# Side-chain chemistry of a minibinder for a bacterial RCC1 repeat protein

The site on this bacterial RCC1 repeat-containing protein is made of loops that mix exposed aromatic and aliphatic groups with charged side chains, amides and accessible backbone. A binder has to cover the nonpolar patches while finding partners for the polar groups it takes away from water.

Target sequence, possibly a single domain of the protein: MSAGIVHTCALTADSTAYCWGRNSFGQLGDTTFADTTQPVAVRGDLKFTGLTLGFSHSCGLTADGTAYCWGDNQLGQLGDTVMAQSTVPVPVDGGFVYRALSAGAAHTCGITIGNAARCWGADAEGELGSPPTHNCAGPSAAGPCSPVPQAVAGGYTFTAISAGNHHTCAIATDQRVYCWGLNSNGQLGSGATSVALRP

Starting minibinder, 79 residues: SYDFDYKNMTPVELKILTYLFFYAYKDGELSEDELAELFKKVMPNKENARKWAKERKKKVPKENSFLQELYDFVLKVMS

Computed backbone of the complex, before any changes:
């Protein structure tokens, strides 16, 4: 798969986000749909401790643990059930408090303060790790999705999470790596693959 | 080269290619005819593609000319 991120964001020393690149879905968060080659400030007066980007959406985590996302929501990747897209940061539904976020191509995952993993967005390949709640349209076919953050199945707790384009992997508190979604070898919507990491 | 193994690509990958191909077209890297042939490959079910594009046009602001033009092109190609 050769598709990649078409926009870039960076944090300044004072925790302000600036983005540039393609903006057809509002993924720069500047209230517009205009592409830019120069950094533009993300609106909303938010201070972020981390950013994570998908193909057409962006997310940031504030110091109080609130996840905000902006850009494309065709597949629920903003964690919002109402908007088709957002040109400004909006809080992810559910009121969960996160300590880490990671975005894949069209999905987003976070680890809550309680070490639970929750994912939202596209799920045609099982990348959310839980049963889908919705069916979302697409150019090639409709497919499963979840615009509401869903707990990853299995009752595991996690210390780290990384979303790939069509899968998700996380390090559990037992120090095993679990992956789910489209393989790329060793992830499974139908069964987690695990590998113990050496401490 | 645009010779991807379309039948083994995921729905998300095909969605991404749809937008990347339209970016390439708007940047002058693809002709209208080349774009049309590529759209037929990433959207093999014409009825699904038409339904999707019609629904997207309703949800995207009219002033988003890039996306409105893309969805109009899908409707033309898949007619």
């Amino acid at each position: 798969m050769s598709a990649g991120i078409v926009h870039t964001c960076a944090l300044t020393a004072d925790s302000t986000a600036y983005c540039w690149g393609r903006n057809s879905f509002g993924q720069l968060g500047d209230t517009t749909f205009a592409d830019t080659t120069q950094p533009v400030a993300v609106r909303g007066d938010l201070k972020f401790t981390g950013l994570t980007l998908g193909f057409s959406h962006s997310c940031g985590l504030t110091a109080d643990g609130t996840a905000y996302c902006w850009g494309d929501n065709q597949l629920g990747q903003l964690g919002d059930t109402v908007m088709a897209q957002s040109t400004v940061p909006v809080p992810v539904d559910g009121g969960f408090v996160y300590r880490a976020l990671s975005a894949g191509a069209a999905h987003t995952c976070g680890i809550t303060i309680g070490n639970a993993a929750r994912c939202w967005g596209a799920d045609a390949e099982g990348e959310l790790g839980s049963p889908p709640t919705h069916n979302c349209a697409g150019p090639s076919a409709a497919g499963p999705c979840s615009p509401v953050p869903q707990a990853v199945a299995g009752g595991y707790t996690f210390t780290a999470i990384s979303a790939g384009n069509h899968h998700t992997c996380a390090i559990a508190t037992d120090q095993r790596v679990y992956c789910w979604g489209l393989n790329s070898n060793g992830q499974l919507g139908s069964g987690a693959t695990s590998v113990a990491l050496r401490p | 080269s645009y010779d991807f193994d379309y039948k083994n690509m995921t729905p998300v990958e095909l969605k991404i290619l749809t937008y990347l191909f339209f970016y390439a077209y708007k940047d002058g890297e693809l002709s209208e005819d080349e774009l049309a042939e590529l759209f037929k490959k990433v959207m093999p079910n014409k009825e699904n593609a038409r339904k999707w594009a019609k629904e997207r046009k309703k949800k995207v602001p009219k002033e988003n000319s890039f996306l409105q033009e893309l969805y109009d092109f899908v409707l033309k190609v898949m007619s």

All structures here are computed, as is every verdict on whether binding rises, falls or holds; nothing is measured. Each mutant is made from, and compared with, the parent sequence, meaning the best design up to that point. Mutations always refer to the binder.

## N45T/R56Y

Predicted binding is much weaker for N45T/R56Y, and the starting design remains the parent sequence. Binder N45 only grazes target S140, while R56, in helix 3, rests against target Q74. The mutant cannot be placed reliably on the target, so contacts cannot show which mutation is responsible.

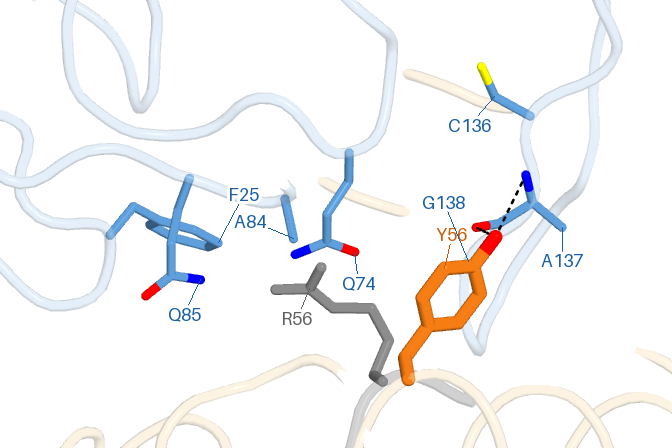
R56Y near target Q74, A84 and Q85, with the old side chain gray, the new one orange and target residues blue, as in all close-ups. Each close-up shows one of several predicted models, with close polar atoms joined by dashes; the discussion ignores those that don't recur across predictions.

## K15E

Predicted affinity increases with K15E, which becomes the parent sequence. The lysine, in helix 1, forms a salt bridge with target D72 and touches Q74, L75 and P139. Glutamate keeps the P139 contact and hydrogen-bonds to Q74, but puts a negative charge near D72. The new hydrogen bond may compensate, although the contacts do not fully explain the gain.

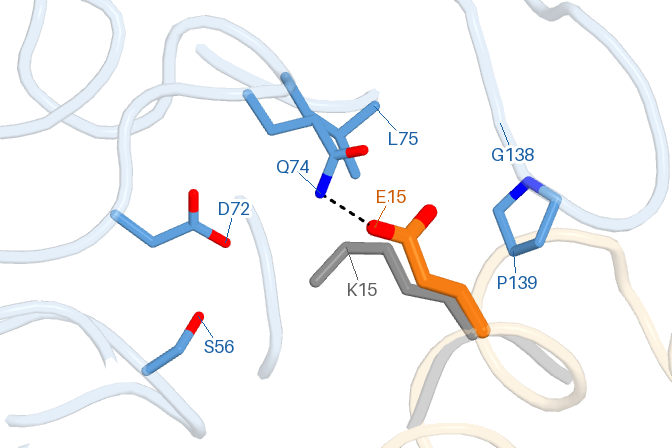
K15E among target D72, Q74, L75 and P139.

## E15Y/S65T

E15Y/S65T is predicted to bind better, and both mutations pass into the parent sequence. Tyrosine removes the charge conflict, fits against target F55, Q74, L75 and P139, and hydrogen-bonds to target S56, D72 and Q77. A ring tipped with a hydroxyl suits such a mixed pocket. Binder position 65 has no lasting target contact with either residue, so tyrosine is the likelier cause, though it is not tested alone here.

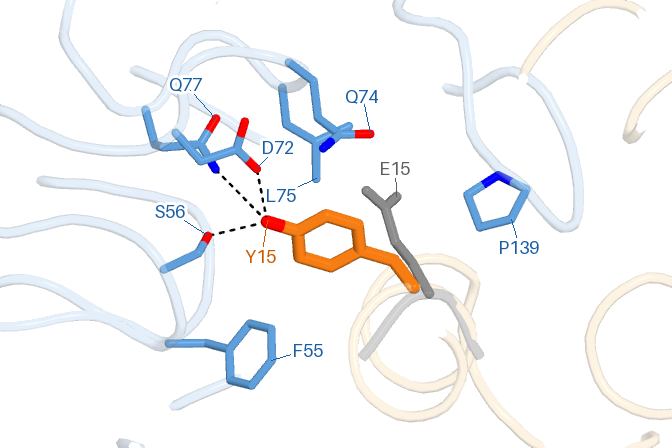
E15Y with target F55, S56, D72, Q74, L75, Q77 and P139.

## T10D

T10D leaves predicted binding essentially unchanged and is not kept. Both side chains at this loop position touch target E125, but aspartate brings a like charge close to it. A salt bridge from binder R56 to target D72 also disappears. Water around the loop may soften the repulsion.

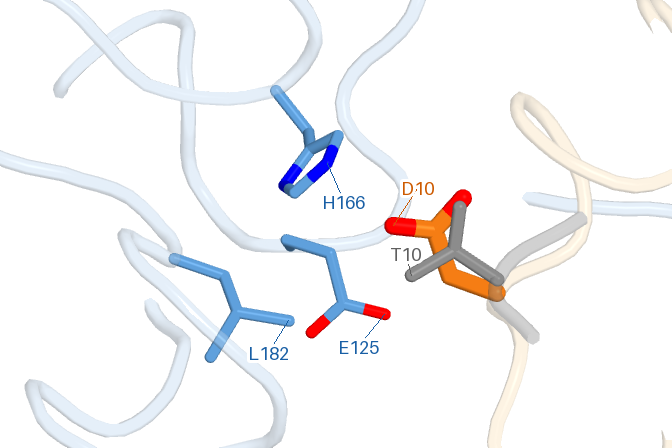
T10D beside target E125, H166 and L182.

## Y23E/N48Y

Y23E/N48Y is expected to be a weaker binder, so the parent sequence stays. In helix 1, Y23 lies against target R22 and S24 and hydrogen-bonds to S24; glutamate gives up S24 for a salt bridge with R22. In helix 3, N48 hydrogen-bonds to the target backbone at G138, P139 and S140, whereas tyrosine bonds at G138, A141 and A142. The new bonds apparently fail to replace the old, but either mutation could be responsible.

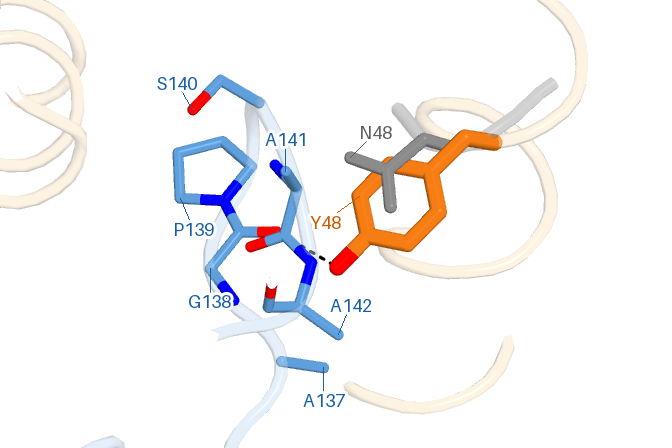
N48Y along the target loop from A137 to A142.

## E13A

Predicted affinity holds steady with E13A, which is not carried forward. The glutamate, in helix 1, touches and hydrogen-bonds to target H166, which alanine hardly reaches. That bond seems to contribute little, perhaps because water serves both groups equally well.

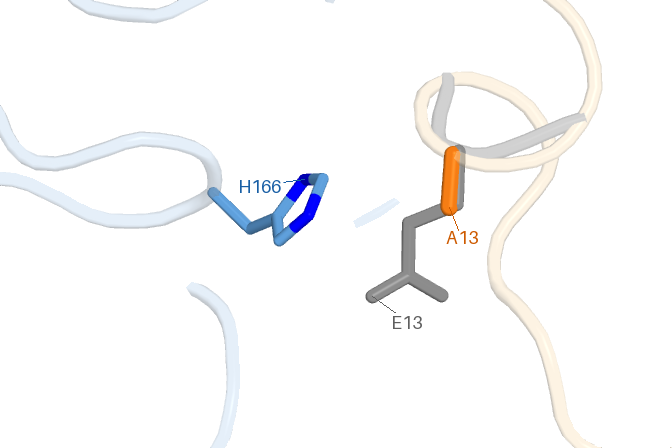
E13A next to target H166.

## Y19K/N64S

Predicted affinity decreases sharply for Y19K/N64S, and the pair is dropped. Binder Y19 lies against target F25 and F55 and hydrogen-bonds to Q74. Lysine still touches both rings, but bonds to target S56 and forms a salt bridge with D72. Serine at loop position 64 preserves asparagine's contacts with target F33 and the S24 backbone. Suspicion therefore falls on placing a charge where an aromatic ring sat, though neither mutation is isolated.

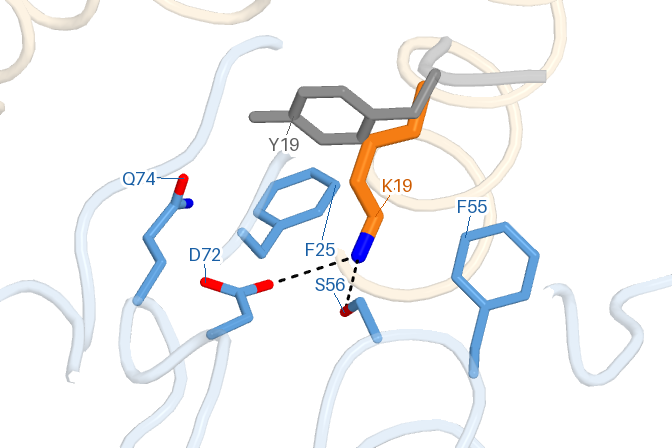
Y19K with target F25, F55, S56, D72 and Q74.

## Y23S

Y23S is predicted to bind worse and is set aside. Serine hydrogen-bonds to target R22 but loses the ring's contact with R22 and S24, along with the bond to S24. Binder Y15 also loses its hold on target F55, S56 and Q77. A small neutral side chain seems to offer too little here.

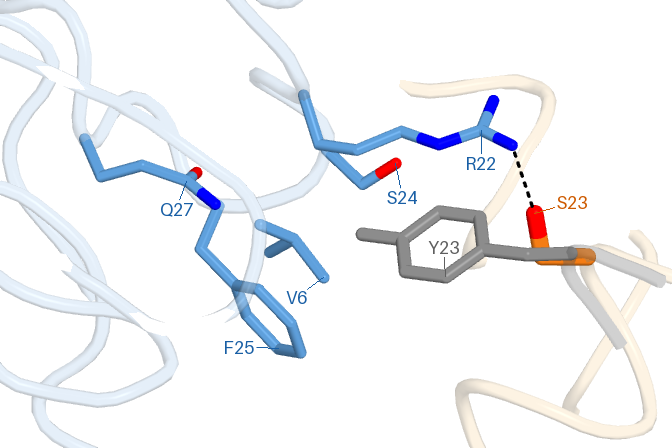
Y23S near target R22, S24 and F25.

## L20S/Y23D

For L20S/Y23D, predicted binding is about the same, and the parent sequence is retained. Serine at position 20 of helix 1 largely gives up leucine's contact with target F55. Aspartate at 23 loses target S24 but touches I5 and forms a salt bridge with R22. This charge pair may supply what serine at 23 lacks. Glutamate forms one too, in a mutant with weaker predicted binding, but that mutant also changes N48.

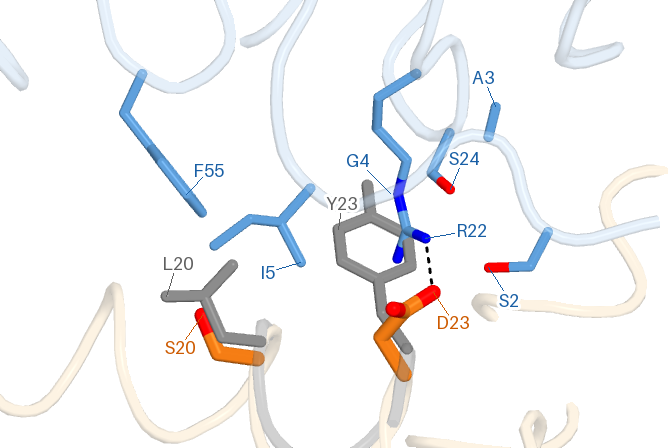
L20S/Y23D with target I5, R22, S24 and F55.

## V12K/L14F

V12K/L14F is expected to be a far weaker binder and is discarded. Both positions are in helix 1. Valine sits against target A106 and H166; lysine keeps A106, adds salt bridges to E125 and E127, and hydrogen-bonds to H166 and the N165 backbone. Phenylalanine touches target P139 where leucine touches S140, and binder E13 loses target H166. The contacts do not account for the drop, though the cost of dehydrating charges or accommodating the ring could contribute.

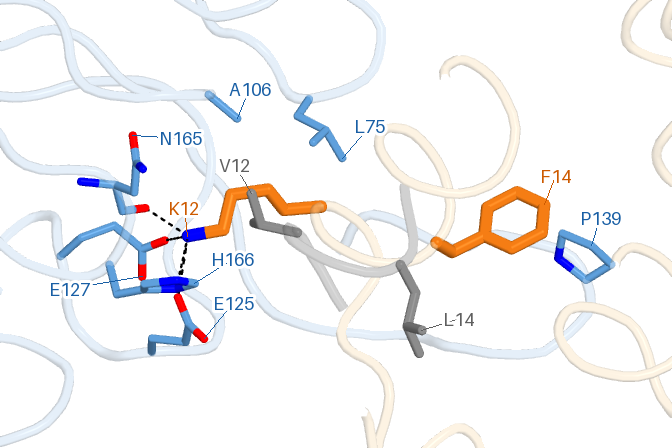
V12K/L14F among target A106, E125, E127, P139, N165 and H166.

## L67Y

With L67Y, predicted binding is much weaker, so leucine stays. This helix 4 residue nestles against target S24 and F25, and the mutant yields no trustworthy bound arrangement. Tyrosine may be too large for the space or may disturb the binder's own fold.

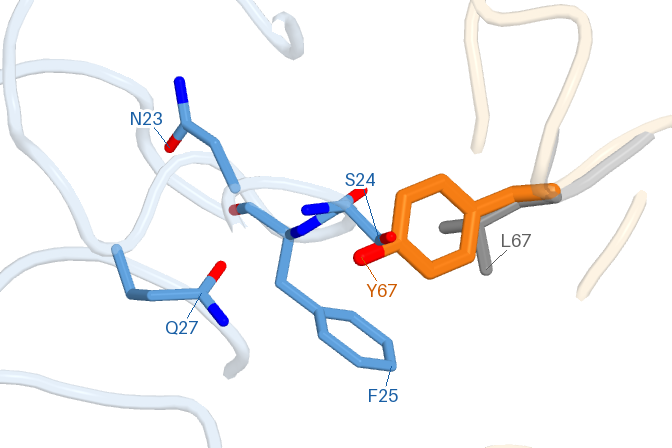
L67Y, laid onto the parent sequence's pose, near target N23, S24, F25 and Q27.

## N48T/N64F

N48T/N64F is predicted to bind far worse and is not adopted. The short, branched threonine only skims the target's G138 to A141 stretch, losing asparagine's backbone hydrogen bonds. Phenylalanine at 64 touches target F25, F33, Q85 and T87 but cannot keep the bond to the S24 backbone. Broader contact apparently does not make up for these bonds, though the two effects cannot be separated.

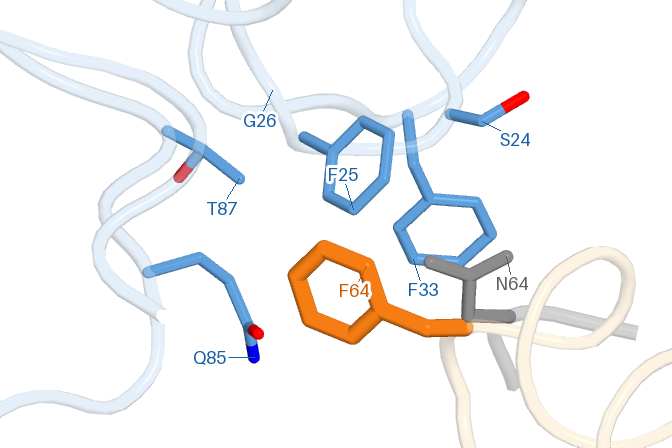
N64F with target S24, F25, F33, Q85 and T87.

## L20F/N48D

Predicted affinity decreases greatly with L20F/N48D, leaving the parent sequence in place. Phenylalanine meets target F55 just as leucine does. Aspartate resembles asparagine in shape but lacks its hydrogen-bond-donating amide, and it loses the bonds to the backbone of target G138, P139 and S140. That is a plausible cause, although crowding at position 20 is not excluded.

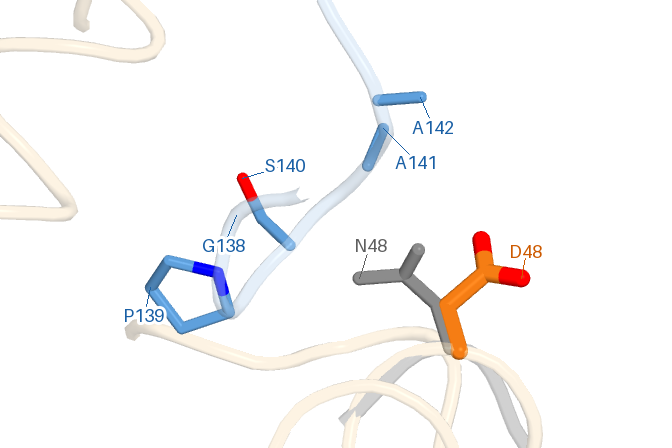
N48D beside the target loop from G138 to A142.

## Y15I

Predicted binding is weaker with Y15I, and tyrosine is retained. Isoleucine still touches target L75 and P139, but loses F55 and Q74 and cannot hydrogen-bond to S56, D72 or Q77. Since binder T65 is unchanged, this mutant isolates the value of tyrosine over isoleucine. The pocket seems to reward reach and polar bonding as well as nonpolar contact.

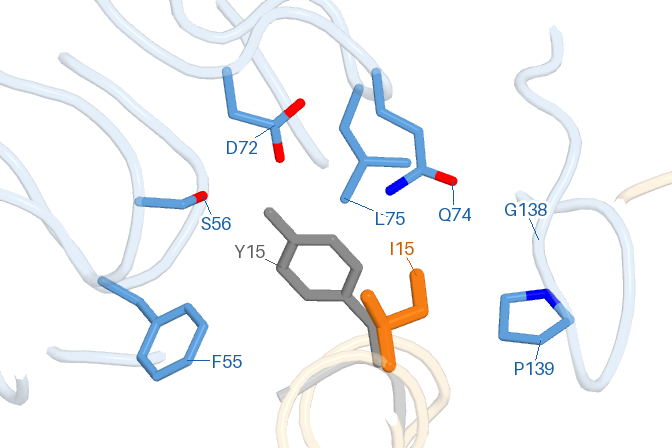
Y15I with target F55, S56, D72, Q74, L75 and P139.

## E55D

E55D makes no appreciable difference to predicted affinity and is not kept. Neither acid at this helix 3 position contacts the target consistently, so shortening the side chain while preserving its charge has little to disturb.

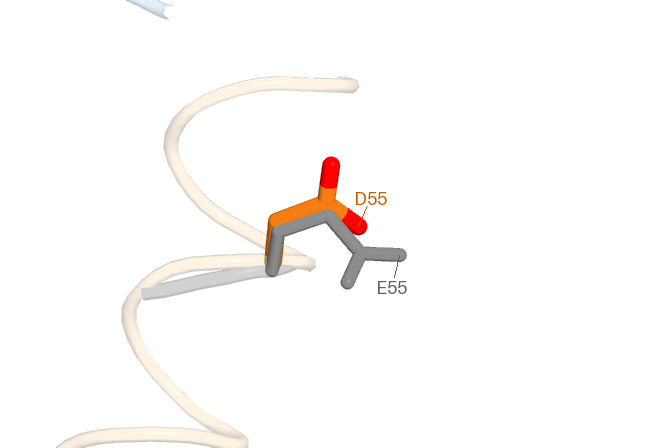
E55D, with no target residue close enough to be drawn.

## I16E/R56N

I16E/R56N is predicted to bind about as well as the parent sequence, which stays. Glutamate at position 16 of helix 1 keeps isoleucine's contact with target F55 but loses A3. Asparagine at 56 still touches target Q74 without arginine's salt bridge to D72. That bridge appears dispensable, so loss of charge alone is unlikely to explain the N45T/R56Y result.

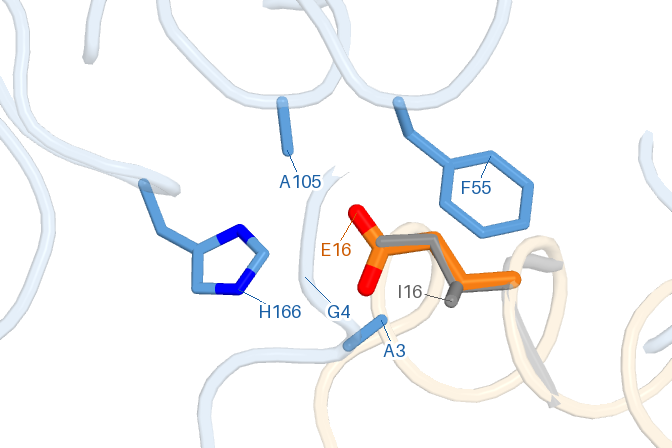
I16E near target A3, F55, A105 and H166.

## L14S/W52M

L14S/W52M is expected to be a much weaker binder and is not carried forward. Serine retains little of leucine's contact with target S140. In helix 3, W52 covers target A137, G138 and P139 and hydrogen-bonds to Q74; methionine keeps only G138 and P139. Both mutations reduce coverage of the same target loop, which probably explains the loss without showing which matters more.

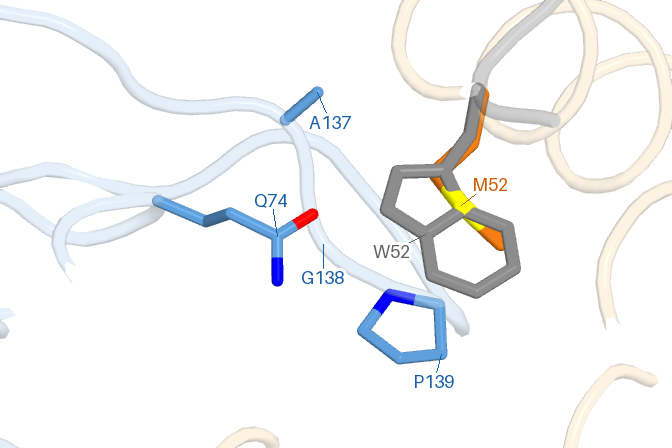
W52M with target Q74, A137, G138 and P139.

## The resulting design

The best design is the E15Y/S65T mutant, which differs from the start by K15Y/S65T. Its predicted binding is much stronger than that of the starting design, and its interface is modelled with confidence.

Final sequence: SYDFDYKNMTPVELYILTYLFFYAYKDGELSEDELAELFKKVMPNKENARKWAKERKKKVPKENTFLQELYDFVLKVMS

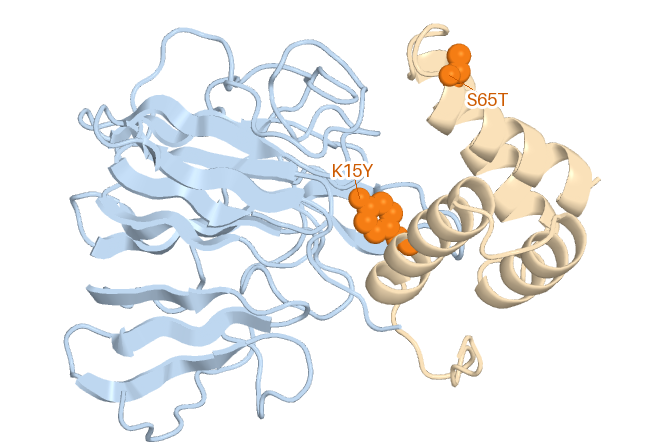
The whole final complex, with the target pale blue, the binder pale orange and the side chains that differ from the start shown as orange spheres.

## What this target wants from a binder

The predictions favor tyrosine at binder position 15, where it spans target F55, L75 and P139 and hydrogen-bonds to S56, D72 and Q77. They also favor leucine over tyrosine at 67, and tyrosine over serine at 23, where aspartate paired with target R22 is tolerated alongside L20S.

Evidence for the other main contacts comes from double mutants and is less certain. It favors an aromatic residue at binder position 19 against target F25 and F55, and asparagine at 48 and 64 to bond with target backbone. Compact nonpolar V12 suits target A106 and H166, while L14 and W52 cover the loop around target P139. Binder positions 10, 13, 16 and 55 tolerate the substitutions tried.

The predictions argue against stripping side chains or hydrogen bonds from the binder face that meets the P139 loop, and against trading snug nonpolar contacts for lysine salt bridges. Extra rings also call for caution: apart from position 15, every mutant that introduces one is predicted to bind worse.